# Reshaping a minibinder for epidermal growth factor receptor kinase substrate 8-like protein 3

The binder covers a largely helical surface of epidermal growth factor receptor kinase substrate 8-like protein 3, where a nonpolar patch lies between arginines on one side and glutamates on the other. All structures and outcomes here are model predictions, with no binding measured.

Target: APFPGLARALYEFRGRNPQELSVRMGDTLQVLDQRKKWWLVQDSQGEKGYVPSNILEPLGQGPPNLHPNSSPAEVTAWLKDKGFSRVTVRCLGVLTGHQLLQMSPEELRAVCPEEWRRVLFKLSSVRTSLGVRD

Starting binder, a three-helix design: SEDEIFEDFFRRVARRLVAADDGGESPAERREFIEEIFRRAFLLFLLLARRSSGGSAASEELLARFEREWDRLVEEYIDALLQ

Co-folded model of the target and the binder:
């Protein structure tokens, strides 16, 4: 499932360039990245684009999930949800999901010696989940 | 450029640290924590740079630069964060 959650468009917005997504009032959108004023979203047809954050109403979020396309903000949220220490969250939270999922046990041990086993365990669960159909 | 990549990395790390509230710590404890995070974040940067495109020479150059500029990074970024 796409992350970090869903939002509803409170108003119509007509995209003004190819990077912006046109949306209608009431559309349910998948939030892919959150900046202060502009959020990257995906509509039900798979089209992606930026929409002003002030027209979006978050619909709530399920538990944070980790995917290769997770932004550093989403990685941070996932680490916090799993209960890792402040040091671990801040160190690893600068990585994208792809970067984090590629870390070897040796690299994890070097960067977060306090919790690397727990991190590896949680990452292994994610890797297994991502590979279930393949 | 390498200068832009290096500075952008530390600016990005600094933004991540400002976003976190760590209340209750003494100023010295907070400084030590932030410095440790910067060092670990830089280690991650080197690992990623080595994996992505730069050879070991590029990673060694960045490490040497980090060590040369640590006092400046502390003053410019870490002291500002502790304001």
């Amino acid at each position: 499932a796409p992350f970090p959650g869903l939002a509803r468009a409170l108003y119509e917005f007509r995209g003004r360039n190819p990077q912006e997504l046109s949306v209608r009032m009431g559309d349910t959108l998948q939030v892919l990245d959150q900046r202060k004023k502009w959020w990257l979203v995906q509509d039900s047809q798979g089209e992606k684009g930026y929409v002003p954050s002030n027209i979006l109403e978050p619909l709530g979020q399920g538990p944070p999930n980790l995917h290769p396309n997770s932004s550093p903000a989403e990685v941070t949220a996932w680490l916090k949800d799993k209960g890792f220490s402040r040091v671990t969250v801040r160190c690893l939270g600068v990585l994208t999901g792809h970067q984090l999922l590629q870390m070897s046990p040796e690299e994890l041990r070097a960067v977060c010696p306090e919790e690397w086993r727990r991190v590896l365990f949680k990452l292994s669960s994610v890797r297994t989940s991502l590979g279930v159909r393949d | 450029s390498e200068d832009e990549i290096f500075e952008d990395f530390f600016r990005r790390v600094a933004r991540r640290l400002v976003a976190a509230d760590d209340g209750g710590e003494s100023p010295a404890e907070r400084r030590e924590f932030i410095e440790e995070i910067f060092r670990r974040a830089f280690l991650l940067f080197l690992l990623l740079a080595r994996r992505s495109s730069g050879g070991s020479a590029a990673s060694e150059e960045l490490l040497a630069r980090f060590e040369r500029e640590w006092d400046r990074l502390v003053e410019e970024y870490i002291d500002a964060l502790l304001q």

Each candidate is built from the current lead and compared with it. Swapped residues always belong to the binder, and the partners they touch belong to the target.

## p.Ile37Leu

Ile37, in helix 2, rests against Val87 and Arg90. The swap is worth a look because it barely moves predicted binding. Leucine trades Val87 for Cys91, and binder Leu44 loses target Leu92. Either isomer seems to fit, and the starting design remains the lead.

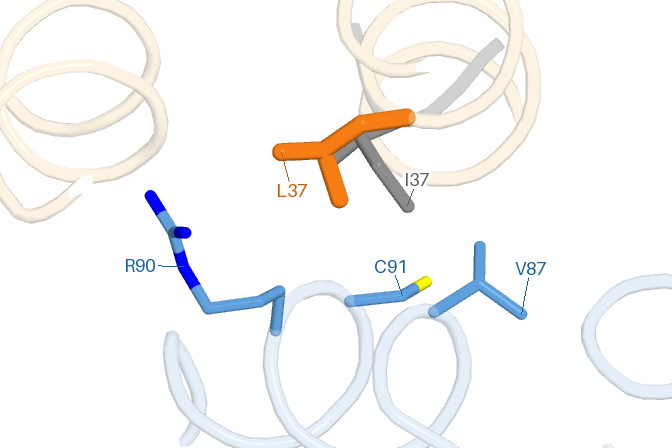
p.Ile37Leu beside target Val87, Arg90 and Cys91, with the old side chain gray, the new one orange and target residues blue. Throughout, dashed lines are the polar contacts of just the one model drawn; a bond that most other predictions lack is treated as absent in the text.

## p.Phe33Leu

Phe33, also in helix 2, lies across Arg86, Val87 and Arg90. Predicted affinity following the swap turns out lower, so it is dropped. Leucine only grazes those partners, although binder Arg16 gains a hydrogen bond to the target's Gly93 backbone. A broad aromatic ring probably covers the arginine stems better.

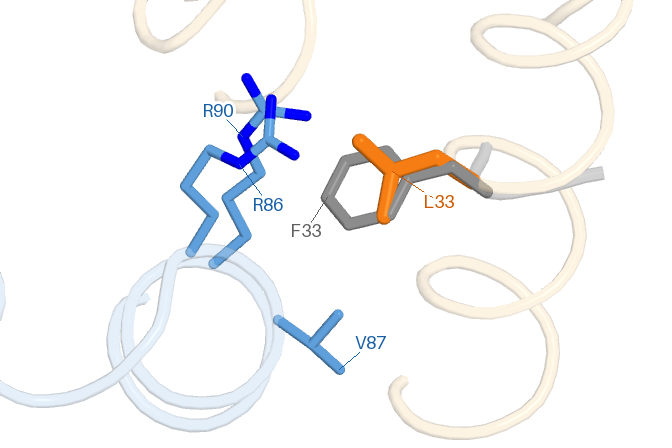
p.Phe33Leu with target Arg86, Val87 and Arg90.

## p.Asp22Glu/p.Glu25Phe/p.Phe33Tyr/p.Leu43Phe

Loop residues Asp22 and Glu25 form salt bridges with Arg86, which Phe33 also touches, while Leu43 in helix 2 meets Ala110 and Val111. With these swaps, predicted binding weakens sharply, and the lead stands. The model cannot place this binder reliably. Lost charge pairing or added bulk could be responsible.

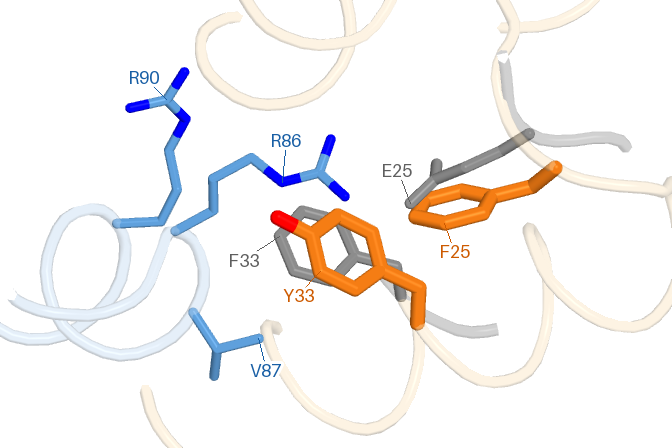
p.Phe33Tyr/p.Glu25Phe with target Arg86, Val87 and Arg90.

## p.Arg16Gln

Arg16, in helix 1, leans on Val94. In silico, this variant's affinity improves greatly, making it the current lead. Glutamine nestles against Arg90 and Gly93 and hydrogen-bonds to Thr76, Arg90 and the Gly93 backbone. Binder Phe9 and Arg12 gain target Val94 and Pro72, respectively, while binder Leu44 loses Leu92. A neutral amide, able to donate and accept hydrogen bonds, likely suits the neighborhood of Arg90 better than another positive charge.

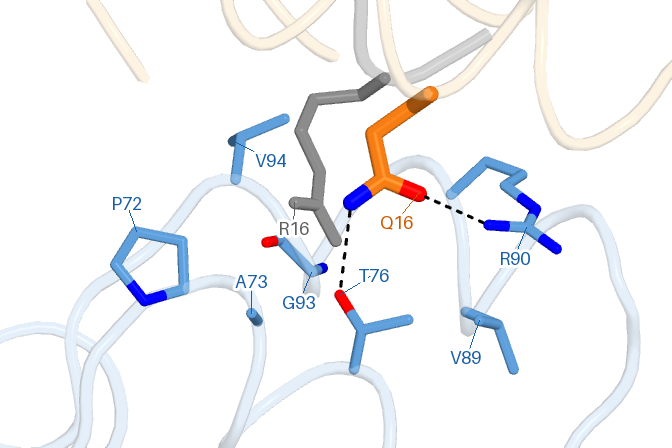
p.Arg16Gln among target Thr76, Arg90, Gly93 and Val94.

## p.Gln16Lys/p.Phe33Trp/p.Leu44Glu/p.Leu48Ile

Gln16 and Phe33 flank Arg90. In helix 2, Leu44 sits among Cys91, Leu95, Met103 and Val111, and Leu48 touches Gln99. This candidate merits attention because it severely impairs predicted binding; it is discarded. The binder docks differently, and none of the new residues keeps a stable contact. Charge in the nonpolar patch and the lost amide are both plausible causes.

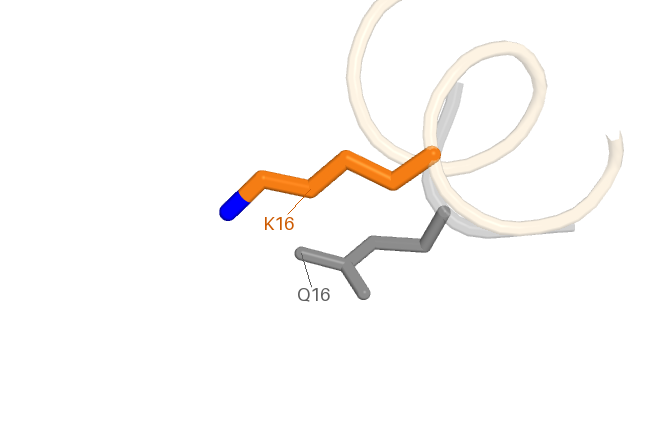
p.Gln16Lys, with the earlier binder superposed on the candidate.

## p.Arg12Phe/p.Leu43Met/p.Leu44Trp/p.Leu48Tyr

Arg12, in helix 1, touches Pro72 and hydrogen-bonds to the Val94 backbone, while the three leucines cover the nonpolar patch and its rim. Computed affinity following these swaps turns out far lower, leaving the lead unchanged. No dependable pose emerges. Large rings may crowd the patch, and phenylalanine cannot supply arginine's hydrogen bond.

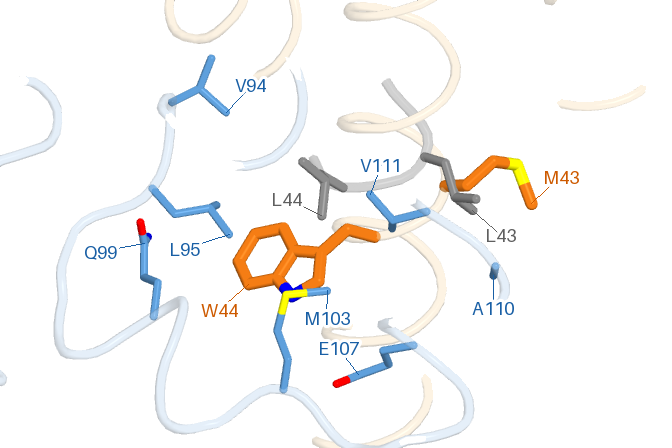
p.Leu44Trp/p.Leu43Met near target Leu95, Met103, Ala110 and Val111.

## p.Phe9Thr/p.Leu47Ile/p.Ala80Arg

Phe9, in helix 1, covers Val94, and Leu47, in helix 2, rests on Glu107. Ala80, in helix 3, has no stable partner. With these swaps, modelled binding weakens greatly, and they are set aside. Ile47 keeps Glu107 and Arg80 finds no partner, but Thr9 loses Val94 and binder Arg12 loses Pro72. A looser helix 1 may contribute, though no swap is isolated.

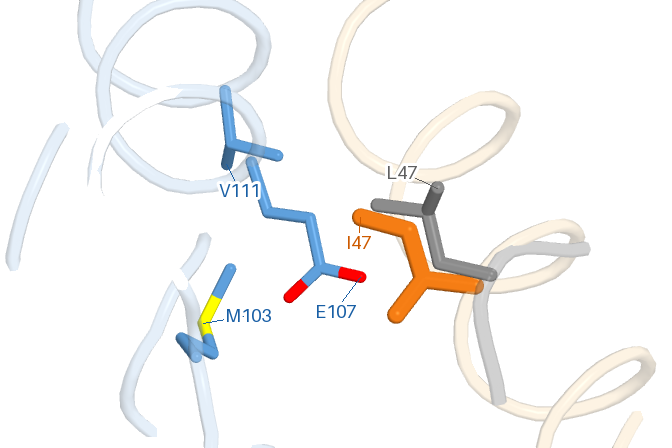
p.Leu47Ile with target Met103, Glu107 and Val111.

## p.Asp22Tyr/p.Ile37Leu/p.Arg40Gly/p.Leu43Arg

Asp22 now lacks a stable partner, while Ile37 and Leu43 keep their original contacts. Arg40, in helix 2, lies along Val87, Cys91 and Val111, hydrogen-bonds to the Val111 backbone and pairs with Glu114. In silico, affinity falls far below the current lead, which stays. The pose is uncertain. Since p.Ile37Leu was tolerated alone, suspicion falls on the others, particularly glycine, which removes arginine's interactions and can destabilize a helix.

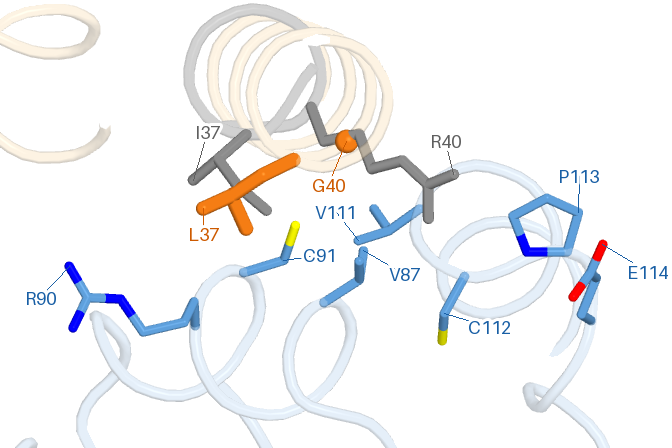
p.Arg40Gly/p.Ile37Leu near target Val87, Arg90, Val111 and Glu114.

## p.Leu44Ile/p.Arg51Lys/p.Ser56Val

Leu44 occupies the nonpolar patch, Arg51 in helix 2 touches Gln102 and pairs with Glu107, and loop residue Ser56 has no stable partner. The combination is instructive because it impairs predicted binding, and is not kept. Ile44 exchanges Cys91 and Met103 for Val94, while Lys51 keeps the salt bridge and bonds to the Gln102 backbone. Binder Leu48 gains Leu95, but binder Arg12 loses Pro72. These small shifts do not clearly explain the decline.

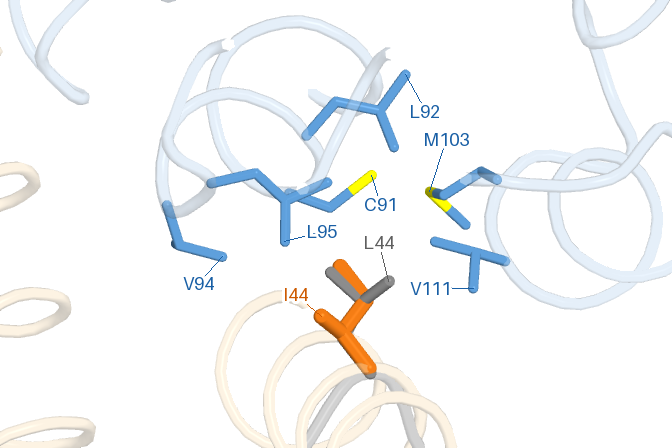
p.Leu44Ile among target Cys91, Val94, Leu95, Met103 and Val111.

## p.Glu4Ala/p.Phe9Thr/p.Leu44Ile/p.Arg51Lys

Glu4, in helix 1, has no stable partner; Phe9 covers Val94, Leu44 fills the patch and Arg51 pairs with Glu107. Predicted affinity following these swaps turns out lower, so the lead holds. Thr9 again loses Val94, binder Arg12 loses Pro72 and its backbone bond, and binder Gln16 loses Thr76. Binder Ala41 and Phe45 reach Val94, but apparently cannot compensate for helix 1's weaker hold.

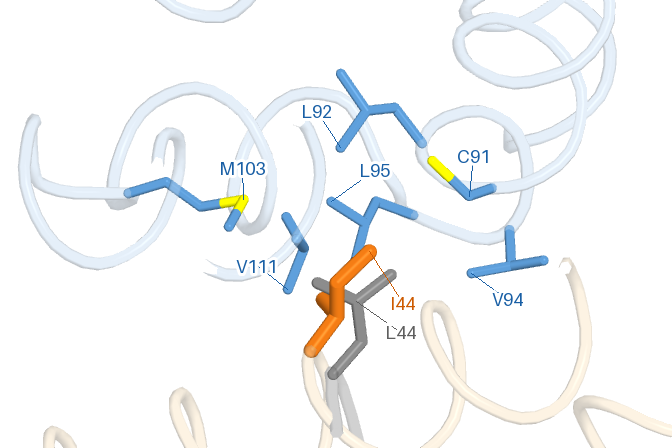
p.Leu44Ile beside target Leu92, Leu95 and Val111.

## p.Leu47Ile/p.Ser52Gln/p.Ala58Leu

Leu47 rests on Glu107, whereas Ser52 in helix 2 and Ala58 in the following loop have no stable partners. With these swaps, predicted binding improves, and this becomes the current lead. Ile47 retains Glu107, and the other two still make no lasting contact. The contacts leave the gain unexplained.

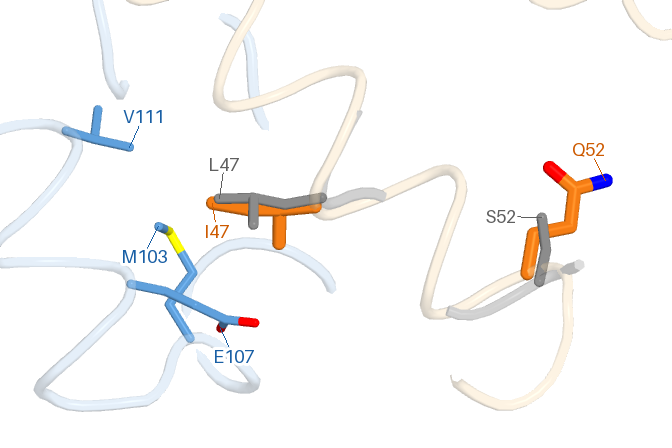
p.Leu47Ile/p.Ser52Gln, shown with target Met103, Glu107 and Val111.

## p.Ala14Gln/p.Ala41Thr/p.Arg51Lys/p.Glu67Arg

Of these positions, spread over all three helices, only Arg51 engages the target, at Gln102 and Glu107. In silico, affinity improves over the current lead, and all four swaps are carried forward. Lys51 preserves the salt bridge and backbone bond. Thr41 reaches Cys91 and binder Ile47 gains Met103, while binder Val13 and Leu44 lose Val94 and Cys91, respectively. Better packing along helix 2 may help, but no single swap earns the credit.

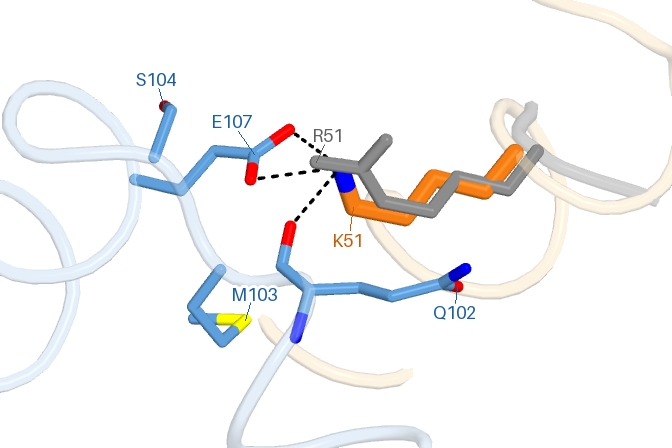
p.Arg51Lys with target Gln102, Met103 and Glu107.

## p.Leu44Ile

Leu44 now touches Leu92, Leu95, Met103 and Val111. Alone, the swap is informative because it hardly moves predicted binding; the lead is retained. Isoleucine trades Leu92 and Met103 for Cys91 and Val94, and binder Gln16 loses Val94. The patch seems to accept either branching pattern.

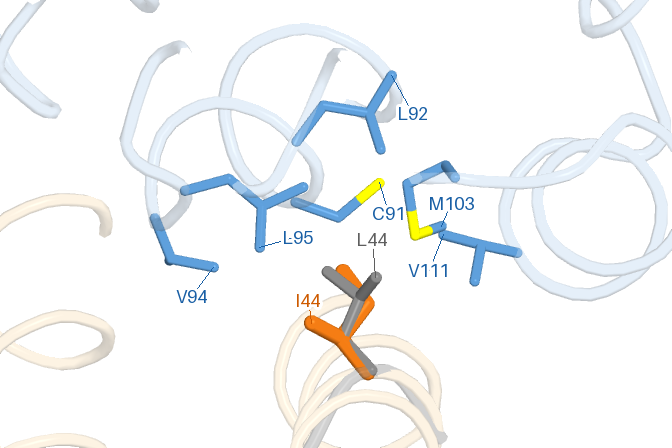
p.Leu44Ile amid target Cys91, Leu92, Val94, Leu95, Met103 and Val111.

## p.Glu25Asp/p.Arg40Glu/p.Leu44Lys/p.Leu48Phe

Glu25 pairs with Arg86 and Arg40 with Glu114, while Leu44 and Leu48 share Leu95. Modelled affinity following these swaps turns out far lower, and none is kept. No trustworthy pose is found. Glu40 would likely repel target Glu114, and Lys44 would bring charge into nonpolar surroundings.

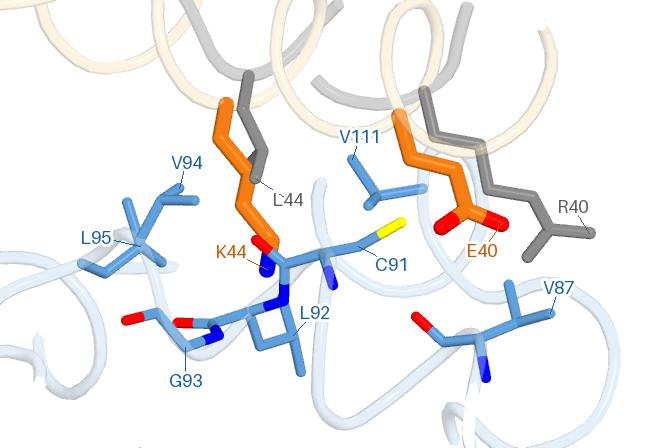
p.Arg40Glu/p.Leu44Lys superposed on the earlier pose, near target Val87, Cys91, Leu95 and Val111.

## p.Leu43Ile/p.Leu44Ile/p.Val74Ala

Leu43 meets Ala110 and Val111, Leu44 fills the patch, and Val74 in helix 3 has no stable partner. With these swaps, predicted binding holds roughly steady, as does the lead. Ile44 shifts toward Cys91 and Val94 as before, and Ile43 only brushes its partners, suggesting that this rim position tolerates looser packing.

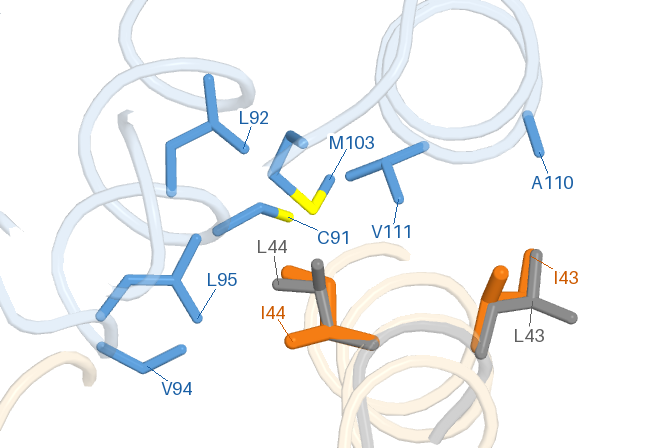
p.Leu44Ile/p.Leu43Ile near target Leu95, Ala110 and Val111.

## p.Leu44Ile/p.Leu63Val/p.Val74Ala

Leu44 sits in the patch, while Leu63 and Val74 in helix 3 lack stable partners. In silico, affinity is on par with the current lead, which stays. Ile44 repeats its shift, and the smaller helix 3 residues remain off the interface, probably explaining their lack of effect.

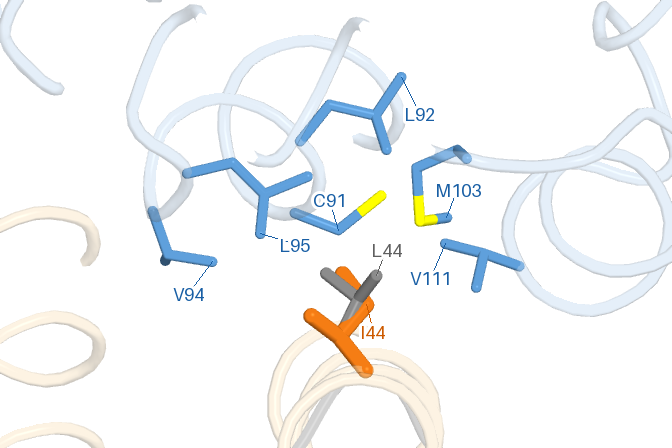
p.Leu44Ile with target Cys91, Val94, Leu95 and Val111.

## What the target asks of a binder

The best design carries p.Ala14Gln/p.Arg16Gln/p.Ala41Thr/p.Leu47Ile/p.Arg51Lys/p.Ser52Gln/p.Ala58Leu/p.Glu67Arg. It has a confidently modelled interface and is predicted to bind far better than the start.

Final binder: SEDEIFEDFFRRVQRQLVAADDGGESPAERREFIEEIFRRTFLLFLILARKQSGGSALSEELLARFRREWDRLVEEYIDALLQ

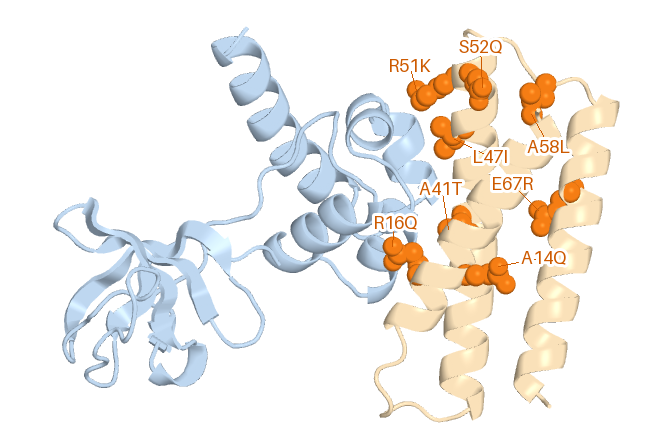
The final complex, with the target pale blue, the binder pale orange and side chains that differ from the start as orange spheres.

The predictions favor a nonpolar center with matched polar edges. In binder helix 1, the strongest evidence supports glutamine at 16, bonding to target Thr76, Arg90 and Gly93, accompanied by Phe9 and Arg12 over target Val94. Helix 2 does well with phenylalanine at 33, leucine or isoleucine at 37, 43, 44 and 47, and leucine at 48.

At the edges, the favored designs pair binder Glu25 with target Arg86, binder Arg40 with target Glu114, and arginine or lysine at 51 with target Glu107. They avoid shrinking Phe33 and, on the weaker evidence of combined swaps, shrinking Phe9, removing Arg40, or putting charge or a bulky ring at binder position 44.